The target is a bacterial DUF1579 domain-containing protein.

Target sequence: MTVGMNPALATLDRAVGIWTVTGSHPYLPGRTLRGRVAFDRIEGGAFVRMHSTMDDPEIPEGVAIFGTDDADNACTMLYFDVRGVARKYDVVLHADGFTWSRDAPQFAQRFRVTISKDGHTMEGEGTMKKDGPTWEPDLRLSYVRASK

The site includes a loop from His25 to Gly30, loops bearing Pro57, Gln106, Lys130 and Asp131, and strands bearing Phe107 and Glu136 to Asp138. The binder is a helical, 73-residue minibinder.

Starting binder: MRLTNEEKFEKALEKYGEEEIDKVFDELENNPKSSKAAGRVVEAYKNFKKGKKVSDGDYFSMVKVVVLYLGQQ

In silico complex, binder last:
Amino acid sequence: MTVGMNPALATLDRAVGIWTVTGSHPYLPGRTLRGRVAFDRIEGGAFVRMHSTMDDPEIPEGVAIFGTDDADNACTMLYFDVRGVARKYDVVLHADGFTWSRDAPQFAQRFRVTISKDGHTMEGEGTMKKDGPTWEPDLRLSYVRASK
Amino acid sequence: MRLTNEEKFEKALEKYGEEEIDKVFDELENNPKSSKAAGRVVEAYKNFKKGKKVSDGDYFSMVKVVVLYLGQQ
Repeated sequence: MTVGMNPALATLDRAVGIWTVTGSHPYLPGRTLRGRVAFDRIEGGAFVRMHSTMDDPEIPEGVAIFGTDDADNACTMLYFDVRGVARKYDVVLHADGFTWSRDAPQFAQRFRVTISKDGHTMEGEGTMKKDGPTWEPDLRLSYVRASK
Repeated sequence: MRLTNEEKFEKALEKYGEEEIDKVFDELENNPKSSKAAGRVVEAYKNFKKGKKVSDGDYFSMVKVVVLYLGQQ
């Protein structure tokens, strides 16, 4: 039994493990995107790390670290990829999953992960907002738990 | 100073060349499984090529298309 050192991240324990991922994007019609994503507790359970390895370039290989800001107890994700991109996302933990998001002056992005009741699948749905109030489809991912 | 999405697209044109980017948007336009979102970004690229005004959101989308198709370089 693994006891988390940061209980604010407890919902993410349901995501811990290794996942085979398939996905799609509206700008890549007809293409199936493939990869792997691993979640694990690190630094004695203080953080959760998400490591992504994708076959296609639209989701670069990268690492993200979920934690909390001790100034306001907000959950955050720090994201880094092989392009040298670094981002800070806001995180909301839900009863059935989690969402990360970021806003910029000209756009907003969200990615909602829903974890199945039995814990063997997850579904990720990305959306973006550009020139008005309407959210458009972005990346979609389906996760299937891999052994070990 | 941050780059605008227009400036990012101009840097993509410098990096990859207009011919390669034309091929990307031609491929996207001619895909029989194309989406409404793909159609809108193709329209934005056509407006760019004609010298018509392109919104910052459309520049964002055009940059995203270029990165998705060419961005491993």

All structures and outcomes here come from computer prediction rather than measurement. Each mutant is compared with its parent, the best design so far. Mutated residues are always the binder's, and the partners they touch are the target's.

## Positions 33 and 41

Problem: Lys33 rests on Pro29 and Gly30, and Val41 on Tyr27. What happens with histidine in place of Lys33 and glutamine in place of Val41?

Solution: The mutant ranks about the same, and the parent stays. Both new residues keep the old contacts, suggesting some tolerance here.

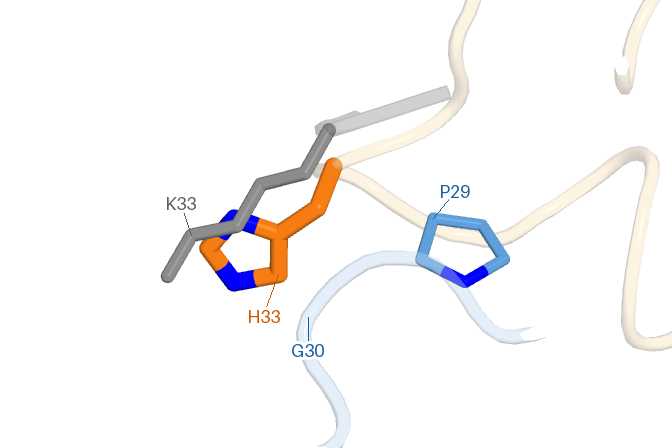
Histidine in place of Lys33 near Pro29 and Gly30, with the old side chain gray, the new one orange and target residues blue. Throughout, dashed lines are the polar contacts of just the one model drawn; the description keeps to bonds found in a majority of the models.

## Positions 33 and 41 again

Problem: With those same contacts at stake, what about tyrosine in place of Lys33 and tryptophan in place of Val41?

Solution: Computed binding goes far down, so neither is kept. The model cannot place the binder reliably; one or both rings may be too bulky.

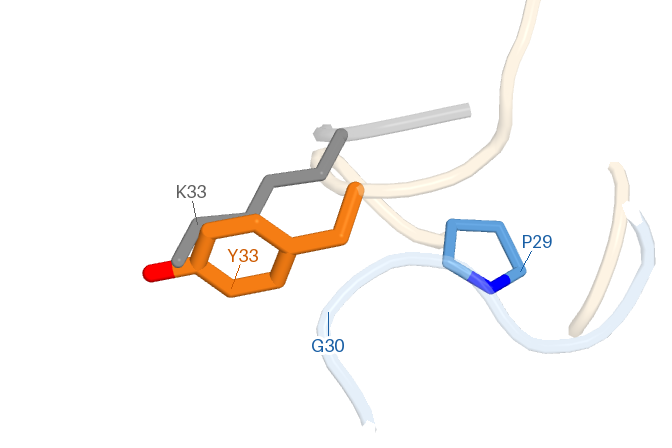
Tyrosine in place of Lys33, overlaid on the parent's pose near Pro29 and Gly30.

## Positions 55 and 68

Problem: Ser55 hydrogen-bonds to Asp131, while Leu68 lies against His25, Tyr27, Leu28 and Glu58. How do asparagine in place of Ser55 and methionine in place of Leu68 fare?

Solution: The modelled interaction gets stronger, making this the parent. Asn55 has no lasting contact, while Met68 keeps leucine's partners. Flexible methionine may fit better, or it may help that binder Asp58 no longer sits near the like-charged target Asp131.

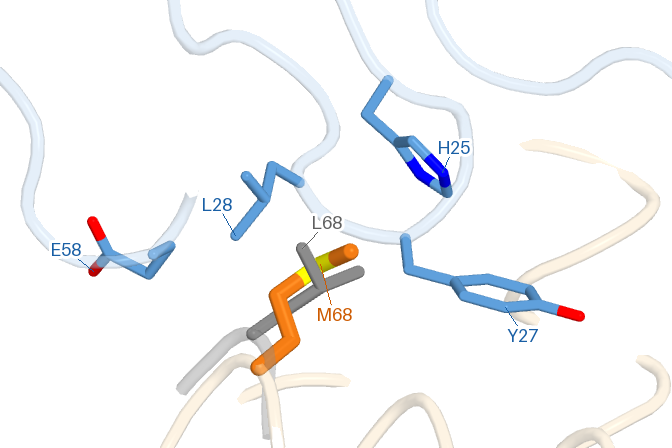
Methionine in place of Leu68 beside His25, Tyr27, Leu28 and Glu58.

## Positions 35 and 65

Problem: Ser35 hydrogen-bonds to the Pro26 backbone, and Val65 touches Tyr27. What follows from threonine in place of Ser35 and isoleucine in place of Val65?

Solution: This mutant ranks better and becomes the parent. Thr35 keeps the bond and also presses on Pro26; Ile65 stays on Tyr27. Each adds one carbon, plausibly tightening the fit.

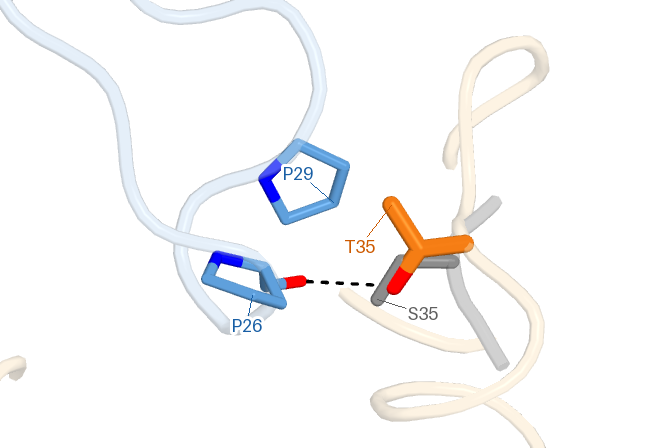
Threonine in place of Ser35 near Pro26 and Pro29.

## Positions 31 and 61

Problem: Asn31 touches Pro29 and hydrogen-bonds to its backbone; Ser61 hydrogen-bonds to Tyr27 and Lys130. What about methionine in place of Asn31 and aspartate in place of Ser61?

Solution: By the model, this mutant is far less likely to bind, and it is dropped. Met31 loses the backbone bond. Asp61 forms a salt bridge with Lys130 but approaches the negative Glu136. The lost bond or the repulsion could outweigh the bridge.

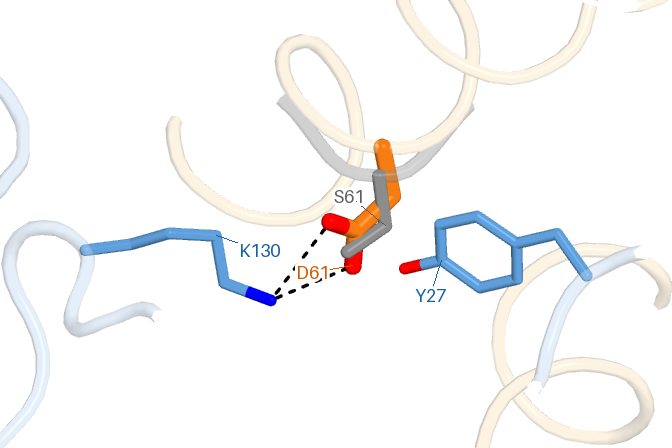
Aspartate in place of Ser61 beside Tyr27 and Lys130.

## Positions 2 and 5

Problem: Arg2 leans on Pro105, and Asn5 grazes Gln106. What comes of tyrosine in place of Arg2 and valine in place of Asn5?

Solution: Computed binding is essentially unchanged, so the parent stays. Tyr2 keeps Pro105, while Val5 touches Gln106 and bonds to it through its own backbone. This edge of the interface may matter little.

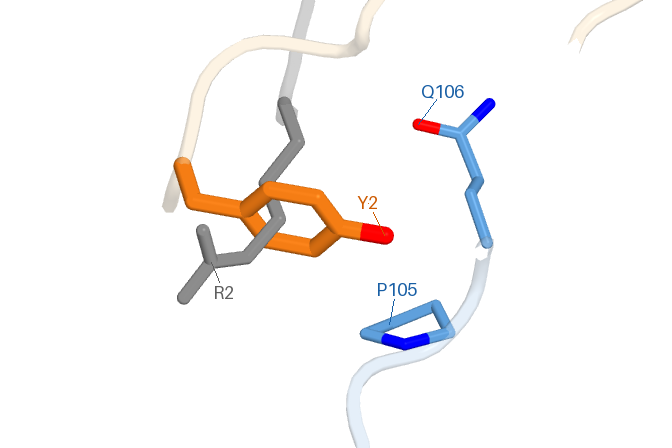
Tyrosine in place of Arg2 near Pro105 and Gln106.

## Positions 5 and 37

Problem: Asn5 grazes Gln106, and Ala37 hardly reaches Pro26 and Tyr27. How do glutamine in place of Asn5 and glutamate in place of Ala37 fare?

Solution: Computed binding goes up, and both mutations are carried forward. Gln5 only brushes Gln106 and Phe107, but Glu37 spans Pro26 and Pro137, and binder Ala38 settles on target Tyr27. The added packing may explain the gain, though neither mutation is tested alone.

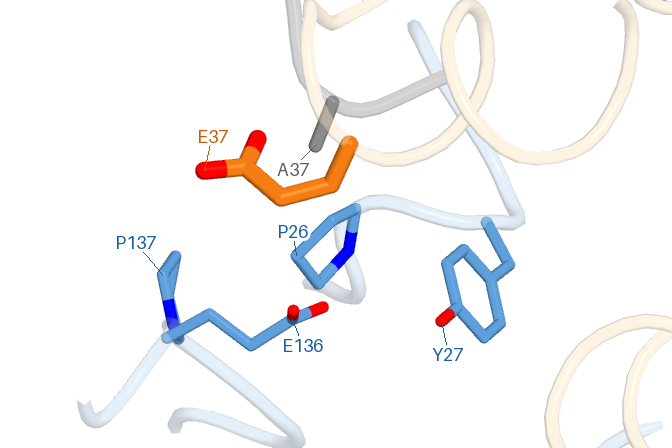
Glutamate in place of Ala37 among Pro26, Tyr27, Glu136 and Pro137.

## Positions 56 and 68

Problem: Asp56 touches Gln106, and Met68 now covers His25, Tyr27 and Leu28. What happens with glutamate in place of Asp56 and glutamine in place of Met68?

Solution: The modelled interaction gets weaker, and the parent stays. Glu56 keeps Gln106, but Gln68 reaches only Leu28 and Glu58. A polar amide probably suits the His25 and Tyr27 rings less than methionine does.

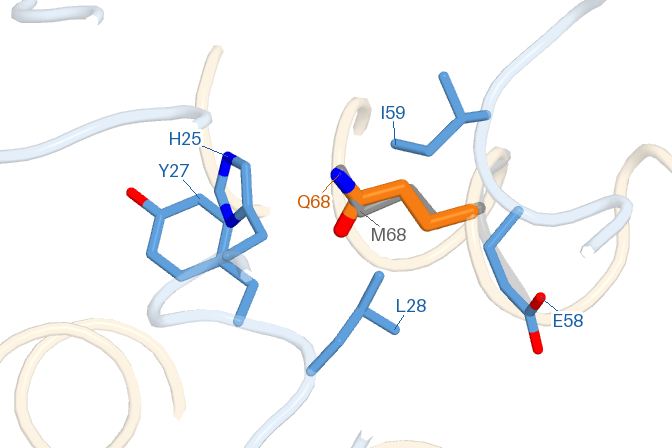
Glutamine in place of Met68 near His25, Tyr27, Leu28 and Glu58.

## Positions 28 and 37

Problem: Binder Leu28 rests on Pro29, and Glu37 on Pro26 and Pro137. What about valine in place of Leu28 and arginine in place of Glu37?

Solution: The mutant ranks far worse and is set aside. Arg37 makes salt bridges with Glu136 and Asp138 and adds hydrogen bonds, but the shorter Val28 loses Pro29. Exposed salt bridges often yield little because water competes, so they may not repay the lost packing.

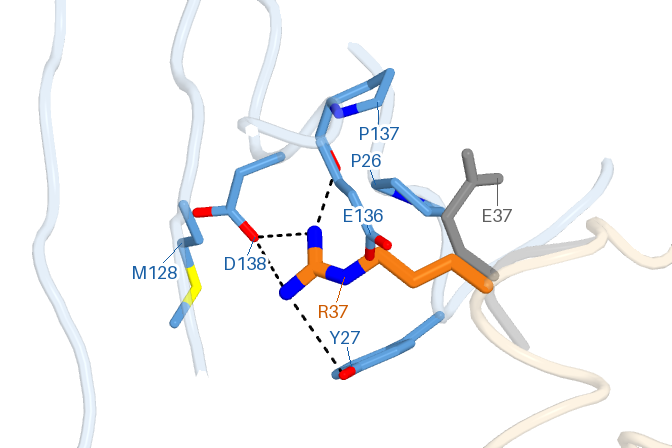
Arginine in place of Glu37 near Pro26, Tyr27, Glu136, Pro137 and Asp138.

## Positions 60 and 65

Problem: Phe60 meets Phe107, and Ile65 meets Tyr27. What follows from tryptophan in place of Phe60 and glutamate in place of Ile65?

Solution: The modelled interaction gets much weaker, and neither is kept. No dependable arrangement emerges. Tryptophan may crowd its space, or glutamate may bury a charge against Tyr27.

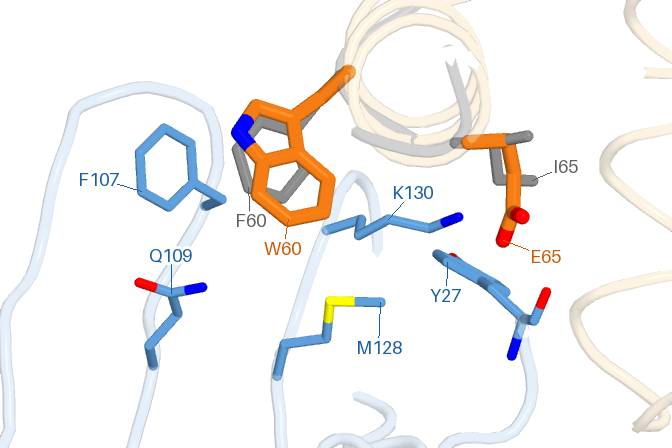
Tryptophan in place of Phe60 and glutamate in place of Ile65, overlaid on the parent's pose near Tyr27 and Phe107.

## Positions 35 and 37

Problem: Thr35 hydrogen-bonds to the Pro26 backbone, and Glu37 touches Pro26 and Pro137. How do phenylalanine in place of Thr35 and tryptophan in place of Glu37 fare?

Solution: Computed binding drops sharply, so the parent stays. The binder's placement becomes uncertain. Phenylalanine lacks threonine's hydroxyl, and two large rings may not fit beside Pro26.

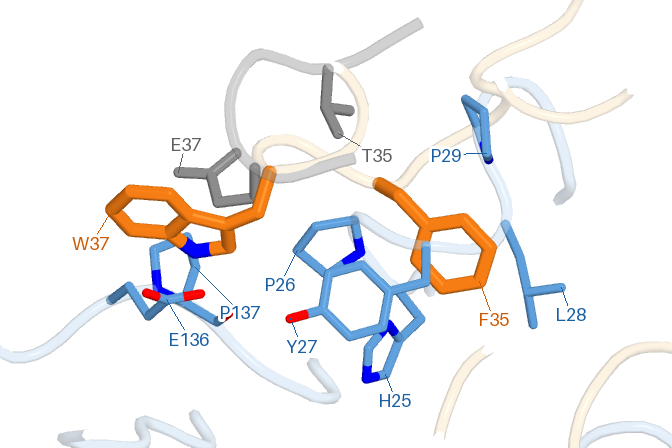
Phenylalanine in place of Thr35 and tryptophan in place of Glu37, overlaid on the parent's pose near Pro26 and Pro137.

## Positions 38 and 72

Problem: Ala38 sits on Tyr27, and Gln72 on Pro57. What comes of isoleucine in place of Ala38 and methionine in place of Gln72?

Solution: This mutant ranks worse and is dropped. Ile38 keeps Tyr27 and Met72 adds Val82 and Arg83, but binder Thr35 and Glu37 both lose target Pro26. The larger isoleucine may push them away.

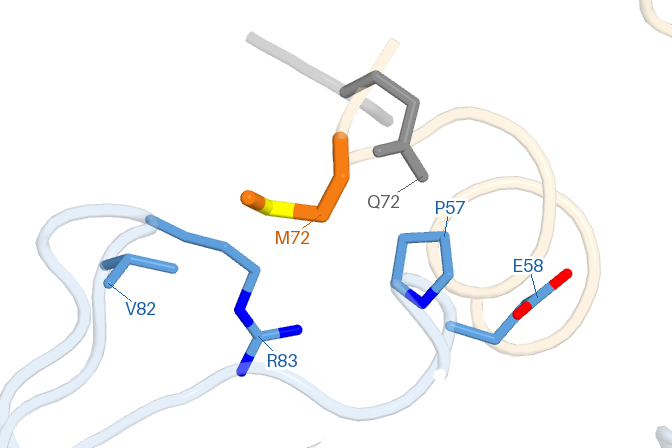
Methionine in place of Gln72 near Pro57, Val82 and Arg83.

## Positions 64 and 65

Problem: Lys64 and Ile65 both touch Tyr27, and Lys64 forms a salt bridge with Asp138. What about glutamine in place of Lys64 and tyrosine in place of Ile65?

Solution: The model finds this mutant much less likely to bind, and the parent stays. No trustworthy pose results. Neutral glutamine cannot form the bridge, and tyrosine may crowd Tyr27.

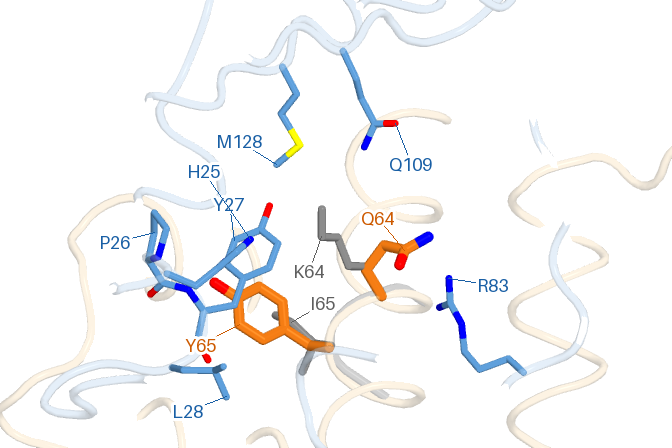
Glutamine in place of Lys64 and tyrosine in place of Ile65, overlaid on the parent's pose near His25, Tyr27 and Leu28.

## Positions 37 and 41

Problem: Glu37 spans Pro26 and Pro137, and Val41 touches Tyr27. What happens with alanine in place of Glu37 and tyrosine in place of Val41?

Solution: Computed binding goes down, and neither is kept. Tyr41 adds hydrogen bonds to Lys130 and Glu136, but Ala37 loses Pro137 and only skims Pro26. Binder Asp58 also loses a salt bridge with target Lys130. These losses apparently outweigh the new bonds.

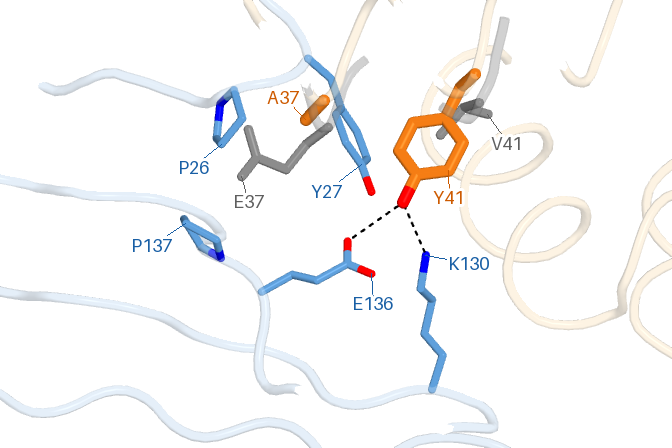
Tyrosine in place of Val41 and alanine in place of Glu37 near Pro26, Tyr27, Lys130 and Glu136.

## Positions 31 and 72

Problem: Asn31 hydrogen-bonds to the Pro29 backbone, and Gln72 touches Pro57. How do glutamine in place of Asn31 and leucine in place of Gln72 fare?

Solution: The mutant ranks far worse and is discarded. Leu72 spreads over Pro57 to Pro60 and Arg83, yet Gln31 loses the backbone bond, as methionine did. That bond may need asparagine's exact reach.

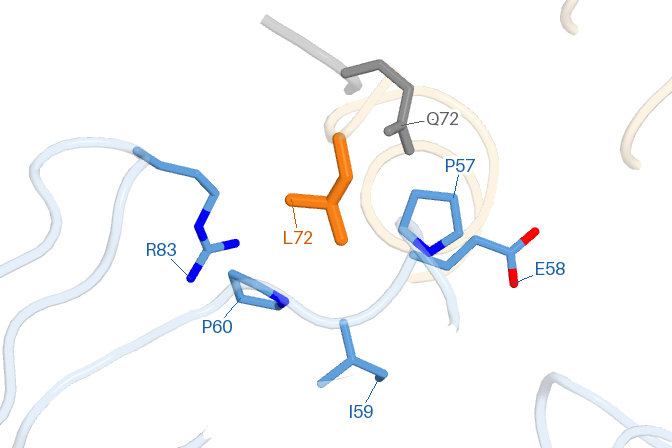
Leucine in place of Gln72 beside Pro57, Glu58, Ile59, Pro60 and Arg83.

## Positions 37 and 64

Problem: Glu37 touches Pro26 and Pro137; Lys64 lies on Tyr27 and pairs with Asp138. What follows from aspartate in place of Glu37 and arginine in place of Lys64?

Solution: The modelled interaction gets far weaker, so the parent stays. Asp37 loses Pro26 and sits near the negative Glu136. Arg64 keeps the bridge but trades Tyr27 for Met128. Shape seems to matter even when charge is preserved.

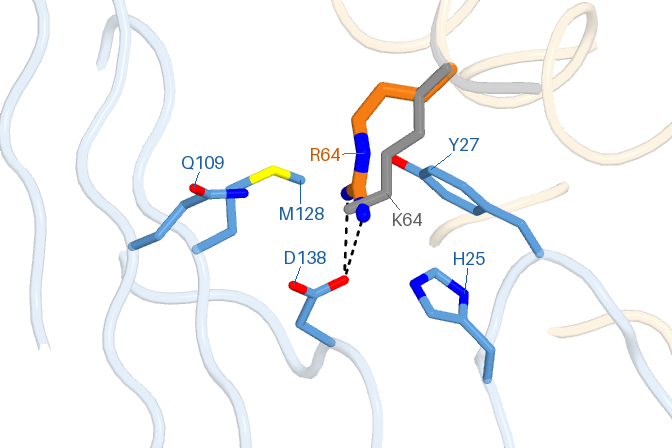
Arginine in place of Lys64 near Tyr27, Met128 and Asp138.

## Positions 5 and 35

Problem: Gln5 brushes Gln106 and Phe107, and Thr35 hydrogen-bonds to the Pro26 backbone. What about lysine in place of Gln5 and leucine in place of Thr35?

Solution: Computed binding falls steeply, and neither is kept. Lys5 makes no lasting contact. Leu35 touches Pro26 without the bond, and binder Glu37 and Ala38 slip off the target loop. The missing hydroxyl is a likely cause.

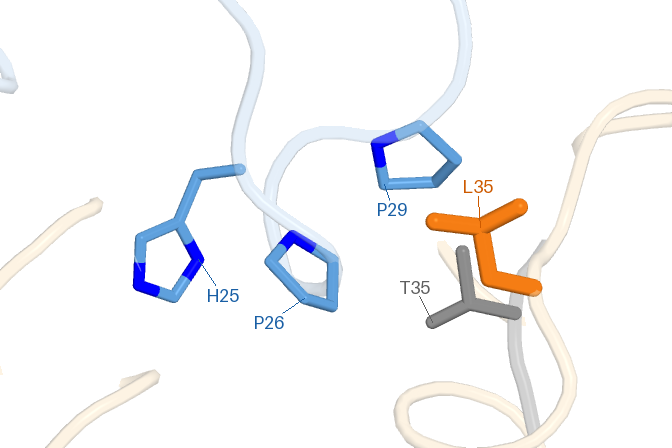
Leucine in place of Thr35 near His25, Pro26 and Pro29.

## What the target wants

The best design is the seventh mutant, carrying Gln5, Thr35, Glu37, Asn55, Ile65 and Met68. It ranks far better than the start, with a confidently predicted interface.

Final binder: MRLTQEEKFEKALEKYGEEEIDKVFDELENNPKSTKEAGRVVEAYKNFKKGKKVNDGDYFSMVKIVVMYLGQQ

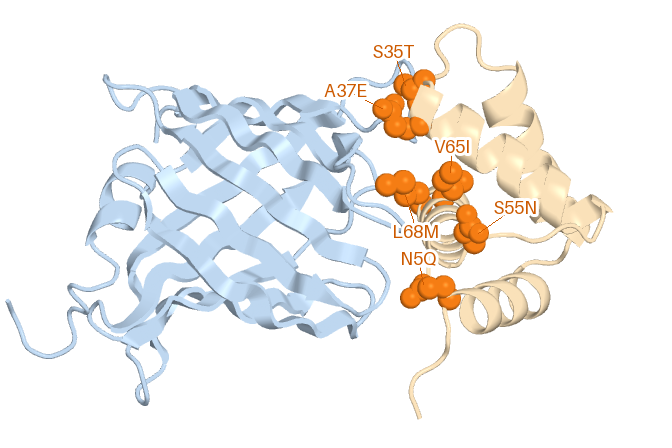
The final complex, with the target pale blue, the binder pale orange and side chains that differ from the start as orange spheres.

Mutations come in pairs, so individual preferences are inferred. The predictions favor a snug, mostly nonpolar fit around target Tyr27, from binder Ala38, Val41, Ile65, Met68 and the stem of Lys64. They also favor short polar side chains, binder Asn31 and Thr35, bonding to that loop's backbone, with binder Leu28 and Glu37 long enough to reach the target's prolines.

Elsewhere, they favor keeping binder Phe60 on target Phe107, binder Lys64 paired with target Asp138, and the neutral binder Ser61 bonded to target Tyr27 and Lys130. They disfavor large rings at binder positions 35, 37, 41 and 65, and new salt bridges or peripheral contacts gained at the expense of the grip on the target's Pro26 to Pro29.